Side-chain changes in a minibinder designed against a Streptomyces DUF4279 protein

An exposed β-strand edge poses a twofold chemical problem: its backbone needs hydrogen-bond partners, and the nonpolar side chains beside it need cover from water. The site considered here, on a DUF4279 domain-containing protein from Streptomyces, combined such an edge with a short helix and a neighboring strand. All structures and outcomes below were computed, and none was tested experimentally.

Target sequence: MEYAQSEYPWTAATATLEVRGDTLEPDVVSTRLGLTPHGKKAPGPDPRGYDGDSAGLWMLDASPWPGKSLAEQLEELSEVVEAHADALRELQDSGCEVRVVAFGFVGGVAHLEISAECVRRLGAQGISLHLDPSSNSR

Starting binder, 66 residues: MRRRIIYEVELRDEDGELYEVLVAEEEDEEAESEAFEELFEKVFRKVEELPVRVLKVIIILEEVRR

Folding the sequences together gives this model.
């Protein structure tokens, strides 16, 4: 039986470029890339919670455009990665982790098409892709 | 309730001909795990070897009752 794409979509799907570092001040990323993030968090020491997350974080969502699919968002972010490759490599060399994250709701089965060019852009930079599908169980 | 997530990645050419299928899975209790990230590295190596044009990624969530 063939699945129809319209029956098993990702809903509320968002792709994000993340730069994370244990001592990263996120404004450094903004300055080096010349980009304004959609979210950021300064690093913070927390002795009891440091076994958890105290890292600095810089997050850039794909541009909000009505009807932009997750595939189009990933393509856009792969182009951002390619356009800022040197700066991102410098951040990686300083110890930051760089990844692209796709989050969205999946009702049981979902399909996503990713271009080989997106894969090449991310892979050539050593940037991972993380998928975070969540159920629609309210 | 526990969930199992299966990722299937089909590597295809311009004509839709299948080169290879790569699979990974994870359990939701280990959720936000690196299963797809590890798969993605293998996918990148294959994309370097083969004239892949598109990936069809299939995500399957299963409820596992215990």
């Amino acid at each position: 039986m063939e699945y129809a794409q319209s029956e098993y979509p990702w809903t509320a799907a968002t792709a994000t470029l993340e730069v994370r570092g244990d001592t990263l001040e996120p404004d450094v990323v903004s300055t080096r890339l010349g980009l304004t993030p959609h979210g950021k968090k300064a690093p913070g020491p927390d002795p009891r919670g440091y076994d958890g997350d105290s890292a600095g974080l810089w997050m850039l969502d794909a541009s909000p455009w009505p009807g932009k699919s997750l595939a189009e968002q990933l393509e856009e972010l792969s182009e951002v990665v390619e356009a800022h490759a040197d700066a991102l490599r410098e951040l990686q060399d300083s110890g930051c982790e760089v990844r692209v994250v796709a989050f969205g709701f999946v009702g049981g089965v979902a399909h996503l098409e990713i271009s080989a060019e997106c894969v090449r852009r991310l892979g050539a930079q050593g940037i991972s892709l993380h998928l975070d599908p969540s159920s629609n169980s309210r | 309730m526990r969930r199992r997530i299966i990722y299937e990645v089909e590597l295809r050419d311009e004509d839709g001909e299948l080169y290879e299928v790569l699979v990974a899975e994870e359990e939701d209790e280990e959720a936000e795990s690196e299963a797809f990230e590890e798969l993605f590295e293998k996918v990148f190596r294959k994309v370097e070897e083969l004239p892949v044009r598109v990936l069809k990624v299939i995500i399957i969530l299963e409820e596992v009752r215990r």

The binder's third strand paired with the target's edge from G108 to A116. Its helix laid F36, F40, F44 and V47 across a surface that included target V119, L122, L129 and L131, while its first strand approached target P133. Each variant was made from, and compared with, the best design so far, called the baseline. All changes refer to the binder.

V47I, in the helix, was predicted to be neutral. Isoleucine rested against target V119 and R120 just as valine had, so the extra methyl group found no new partner. The starting design remained the baseline.

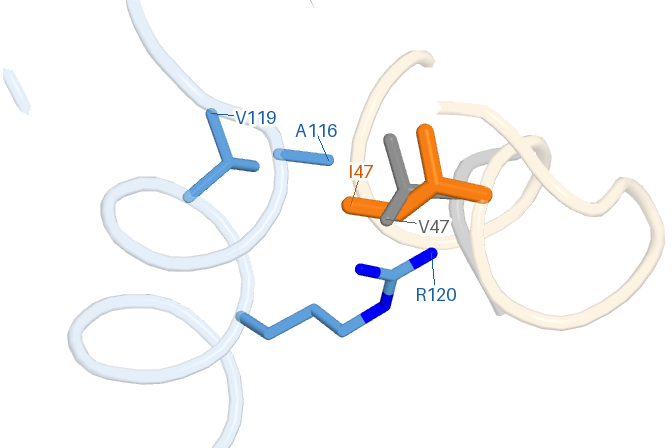
V47I beside target A116, V119 and R120, with the old side chain in gray, the new one in orange and target residues in blue. The close-ups each come from a single predicted structure, whose polar contacts are dashed; the text follows the consensus of the predictions, so the two can differ.

The pair R3Y/V54K was also predicted to be neutral. In the first strand, tyrosine took over arginine's contact with target S135. In the third, lysine only grazed target E113 and I114, where valine had leaned on E113, and the opposite charges formed no salt bridge.

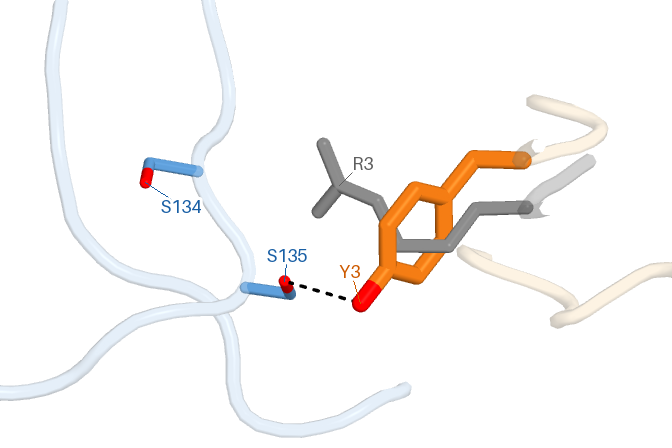
R3Y with target S134 and S135.

For I5L/I59F, the prediction was deleterious. Leucine lost the contact that I5 had made with target P133. In the third strand, F59 kept the backbone hydrogen bond to target A110 and the contact with P133, but left W10. Binder V57 also lost its packing against target L112. The ring may have been too bulky, although the two changes could not be separated.

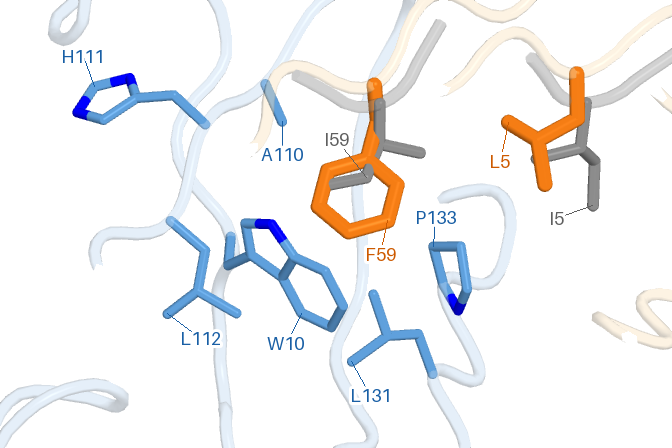
I5L/I59F with target W10, A110, H111, L112, L131 and P133.

E37A/V54S came out neutral in the prediction. Alanine in the helix gave up the salt bridge to target R99 and the contact with S128, retaining H130, while serine slipped away from target E113. Binder E32 paired with R99 instead, which may have compensated for the missing glutamate.

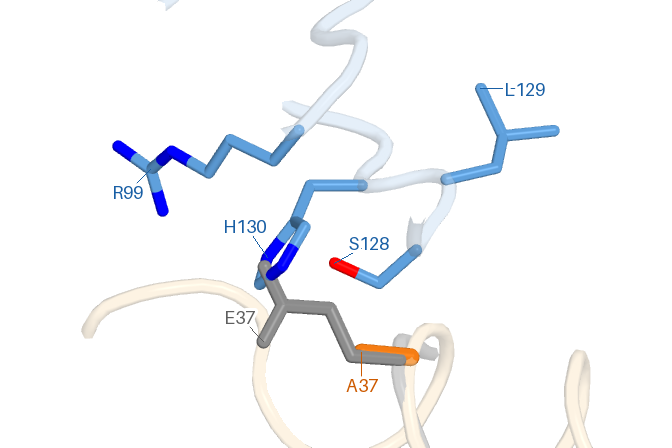
E37A with target R99, S128, L129 and H130.

K56Y, in the third strand, was predicted to be neutral. Lysine had lain against target H111, whereas tyrosine lay against E113, apparently an even trade between polar neighbors on the same face of the sheet.

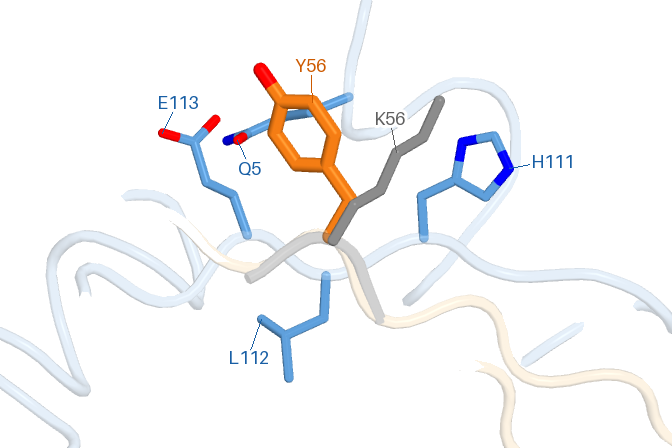
K56Y with target Q5, H111, L112 and E113.

The combination E37A/I59T was predicted to be beneficial and became the baseline. A37 again kept only target H130. T59 preserved the backbone bond to target A110 and the contacts with W10 and P133, and added V106; binder I60 also reached target Y3. Threonine is branched at the β-carbon like isoleucine and suits a strand, but is smaller and may have fitted more easily. The earlier neutral variant containing E37A pointed toward I59T as the cause, without isolating it.

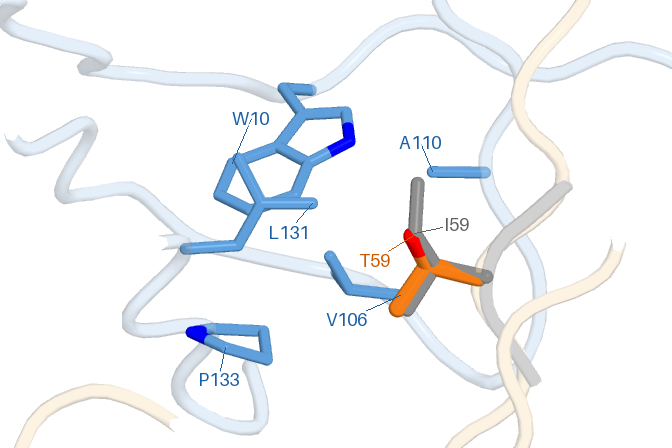
I59T with target W10, V106, A110, L131 and P133.

Against this baseline, V43A/V54R was predicted to be neutral. Helix position 43 only brushed target V119 with either side chain. R54 added a salt bridge to target E113, and binder S33 gained a hydrogen bond to H130, but packing was lost at target S128, I114 and W10. Those losses may have offset the gains, and exposed ion pairs often contribute little.

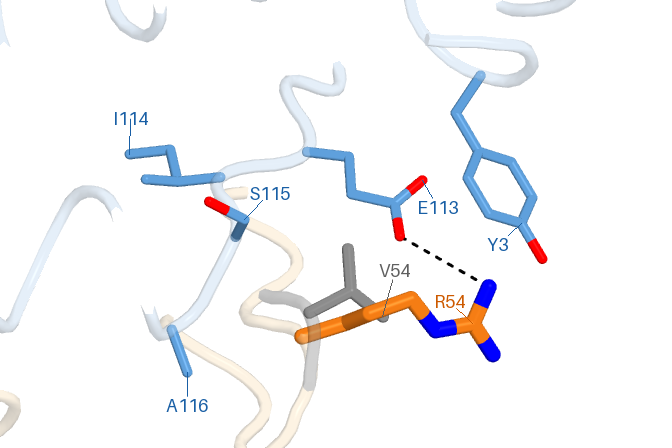
V54R with target Y3, E113, I114, S115 and A116.

L61E, toward the end of the third strand, gave a neutral prediction. Leucine had covered target V106, P133, S134 and S135; glutamate touched only G108, while preserving the backbone hydrogen bond to it. That bond may have mattered more than the nonpolar cover.

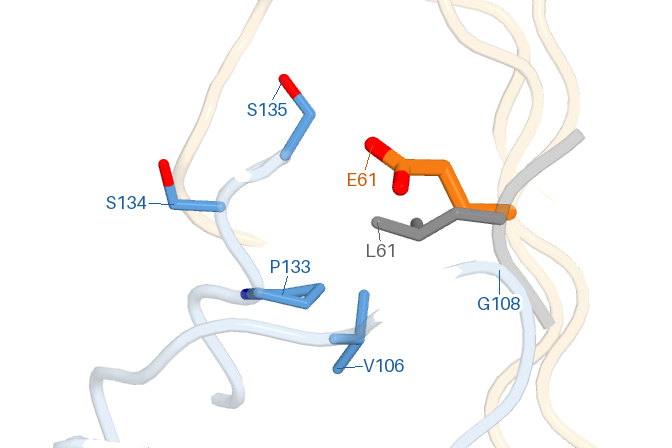
L61E with target V106, G108, P133, S134 and S135.

L61A/E63L was likewise predicted to be neutral. Alanine shed the leucine's side-chain contacts and again kept the bond to target G108, supporting the same reading. Position 63, farther along the strand, had no stable partner on the target before or after.

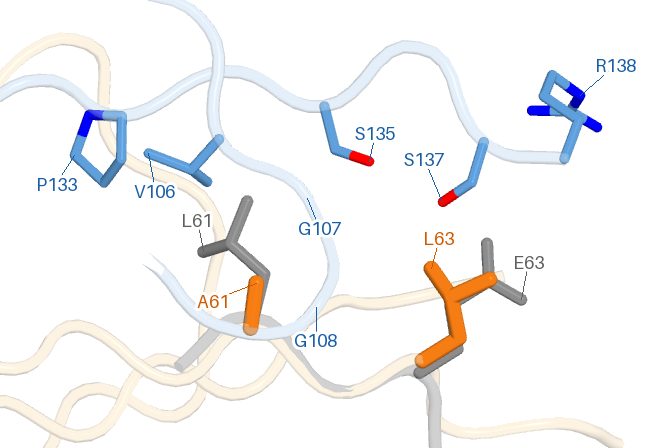
L61A/E63L with target V106, G107, G108, P133, S135, S137 and R138.

In the first strand, Y7L was predicted to be neutral. Leucine maintained tyrosine's contact with target L131, but the surroundings rearranged: binder F36 moved from target L129 and L131 to P133, A37 left H130, and binder D28 formed hydrogen bonds to S135. These shifts appeared to balance.

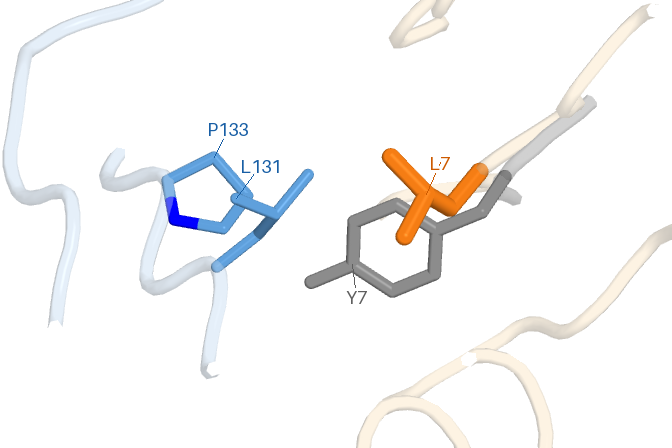
Y7L with target L131 and P133.

R4Y/L55G was predicted to be strongly deleterious. Position 4, in the first strand, lost only a glancing contact with target M1. L55, in the third, had packed against target I114 and V119 and bonded to the I114 backbone; glycine did neither. The nearby bonds from binder V52 to target R120 and from R53 to A116 also disappeared. Glycine's flexibility and missing side chain plausibly loosened this end of the pairing, though R4Y was never tried alone.

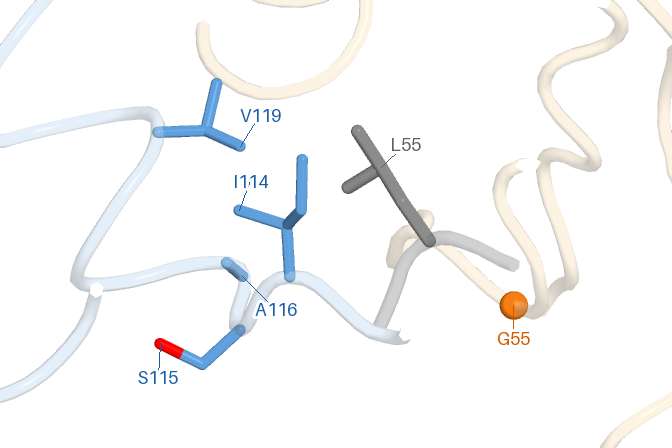
L55G with target I114, S115, A116 and V119.

The prediction for E34N, in the loop before the helix, was neutral. Both glutamate and asparagine merely skimmed target H130, suggesting that the charge here contributed little.

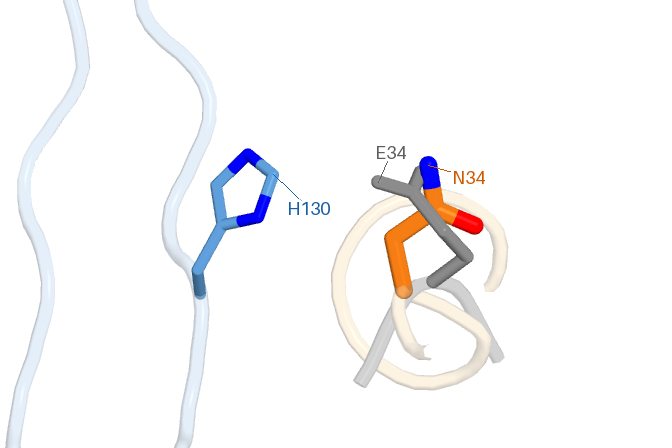
E34N with target H130.

V54N/L55F was predicted to be strongly deleterious. N54 added a hydrogen bond to target E113. F55 kept the backbone bond to target I114 and the contact with V119, but packed against A116 in place of I114, and binder V52 lost its bond to R120. Since position 54 had accepted lysine, serine and arginine in other variants, the likelier cause was a ring fitting poorly between the target's strand and helix.

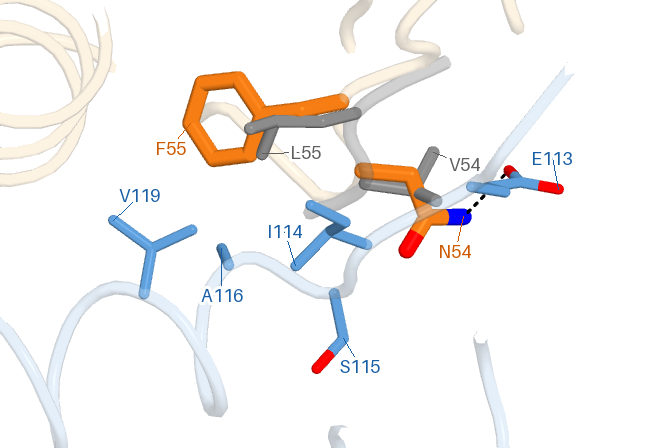
V54N/L55F with target E113, I114, S115, A116 and V119.

L50M/L55I had a neutral predicted effect. In the loop after the helix, methionine lost leucine's faint contact with target R120. I55 retained the backbone bond and the packing against target I114 and V119, and added A116. The bond from binder V52 to R120 vanished here too, so its loss alone could not explain the other results at position 55. An aliphatic side chain reaching I114 distinguished them better.

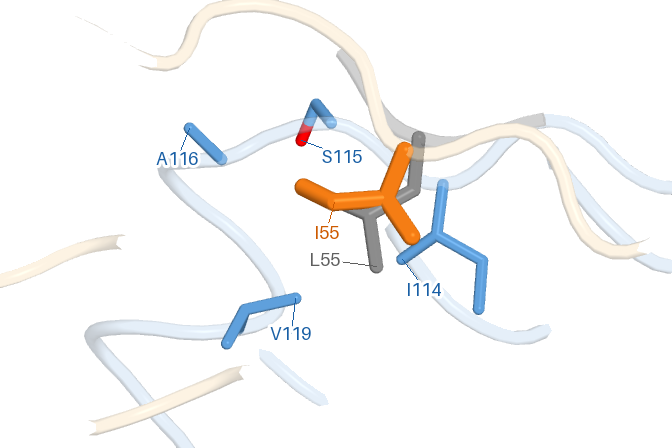
L55I with target I114, S115, A116 and V119.

L61Y was predicted to be neutral. Tyrosine kept target V106, S134 and S135, dropped P133 and preserved the backbone bond to G108. This position had thus accepted acidic, small and aromatic residues.

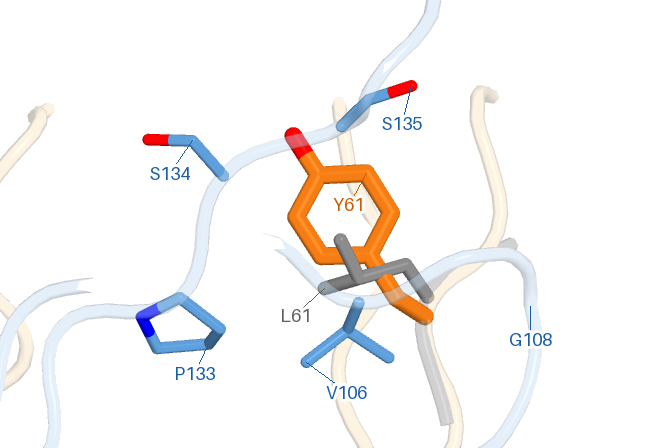
L61Y with target V106, G108, P133, S134 and S135.

With I5T, the predicted outcome was neutral. The shorter threonine scarcely reached target P133, against which isoleucine had packed, and binder T59 lost target W10. Neither contact seemed essential.

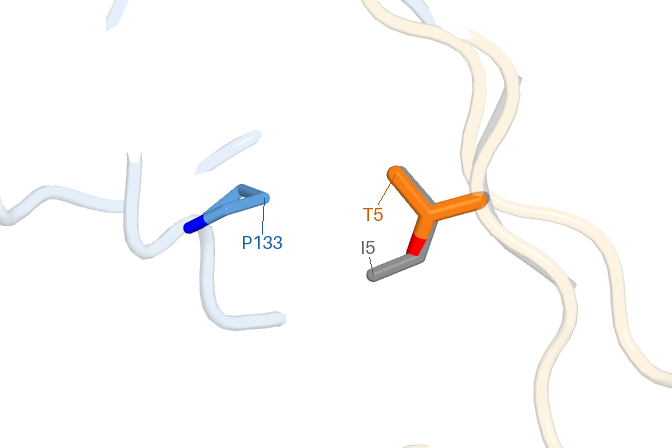
I5T with target P133.

Y7F was predicted to be beneficial and was carried into the baseline. Phenylalanine kept target L131 and added P133, while binder S33 gained a backbone hydrogen bond to target D132; binder I60 lost target Y3 and V109. Removing the hydroxyl probably let the ring settle against nonpolar neighbors without burying a polar group. Leucine, also nonpolar, had given no gain, so the ring's shape presumably mattered too.

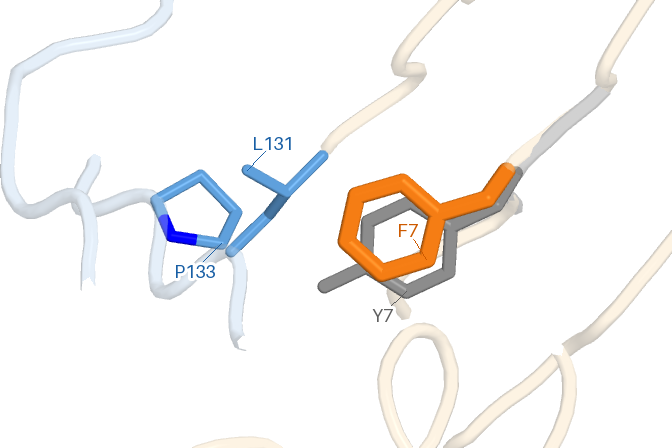
Y7F with target L131 and P133.

I5V/K56I was predicted to be strongly deleterious. V5 barely reached target P133, and the binder shifted on the target. Position 56 left target H111 to bond with the L112 backbone and pack against L112, I114 and L131, while binder V54 bonded to I114. These roles had largely belonged to V57 and L55, suggesting that the strand had slipped by one residue. Binder R3 also lost a salt bridge to target D132. Because I5T and K56Y had been tolerated, an aliphatic residue at 56 competing for the nonpolar face was a plausible, though not isolated, cause.

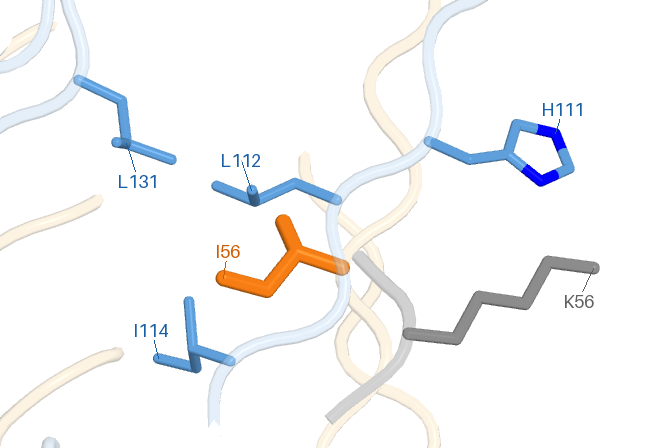
K56I with target H111, L112, I114 and L131.

The best design overall carried Y7F/E37A/I59T. It was predicted to be far better than the start, with a confidently modelled interface.

Final binder: MRRRIIFEVELRDEDGELYEVLVAEEEDEEAESEAFAELFEKVFRKVEELPVRVLKVITILEEVRR

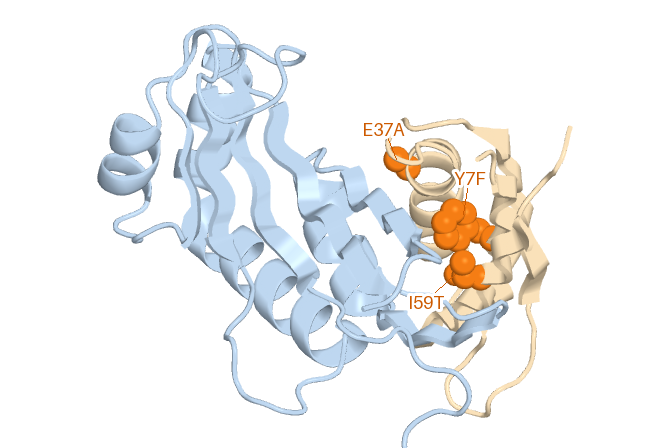
The final complex, with the target in pale blue, the binder in pale orange and side chains differing from the start as orange spheres.

The predictions favored a binder strand held in register along the target's edge, with backbone bonds from positions 53, 55, 57, 59 and 61 to target A116, I114, L112, A110 and G108. Position 55 suited leucine or isoleucine against target I114 and V119, and V57 covered L112 and I114. Threonine at 59, near target W10, V106 and P133, was favored in combination with alanine at 37. Position 7 did best with phenylalanine against target L131 and P133. Binder F36, F40 and F44 covered the nonpolar surface from target L131 to V119, but were never varied, so their importance was inferred from contacts alone.

Positions 3, 34, 47, 54 and 61 tolerated substitution, and neither a salt bridge to target E113 nor an extra methyl group at 47 brought a predicted gain. The predictions argued against glycine or phenylalanine at 55, phenylalanine at 59 and isoleucine at 56, although each was tried only alongside another change. Overall, they favored closely fitting side chains on the strand's buried face and a pattern of polar and nonpolar residues that left it only one way to pair.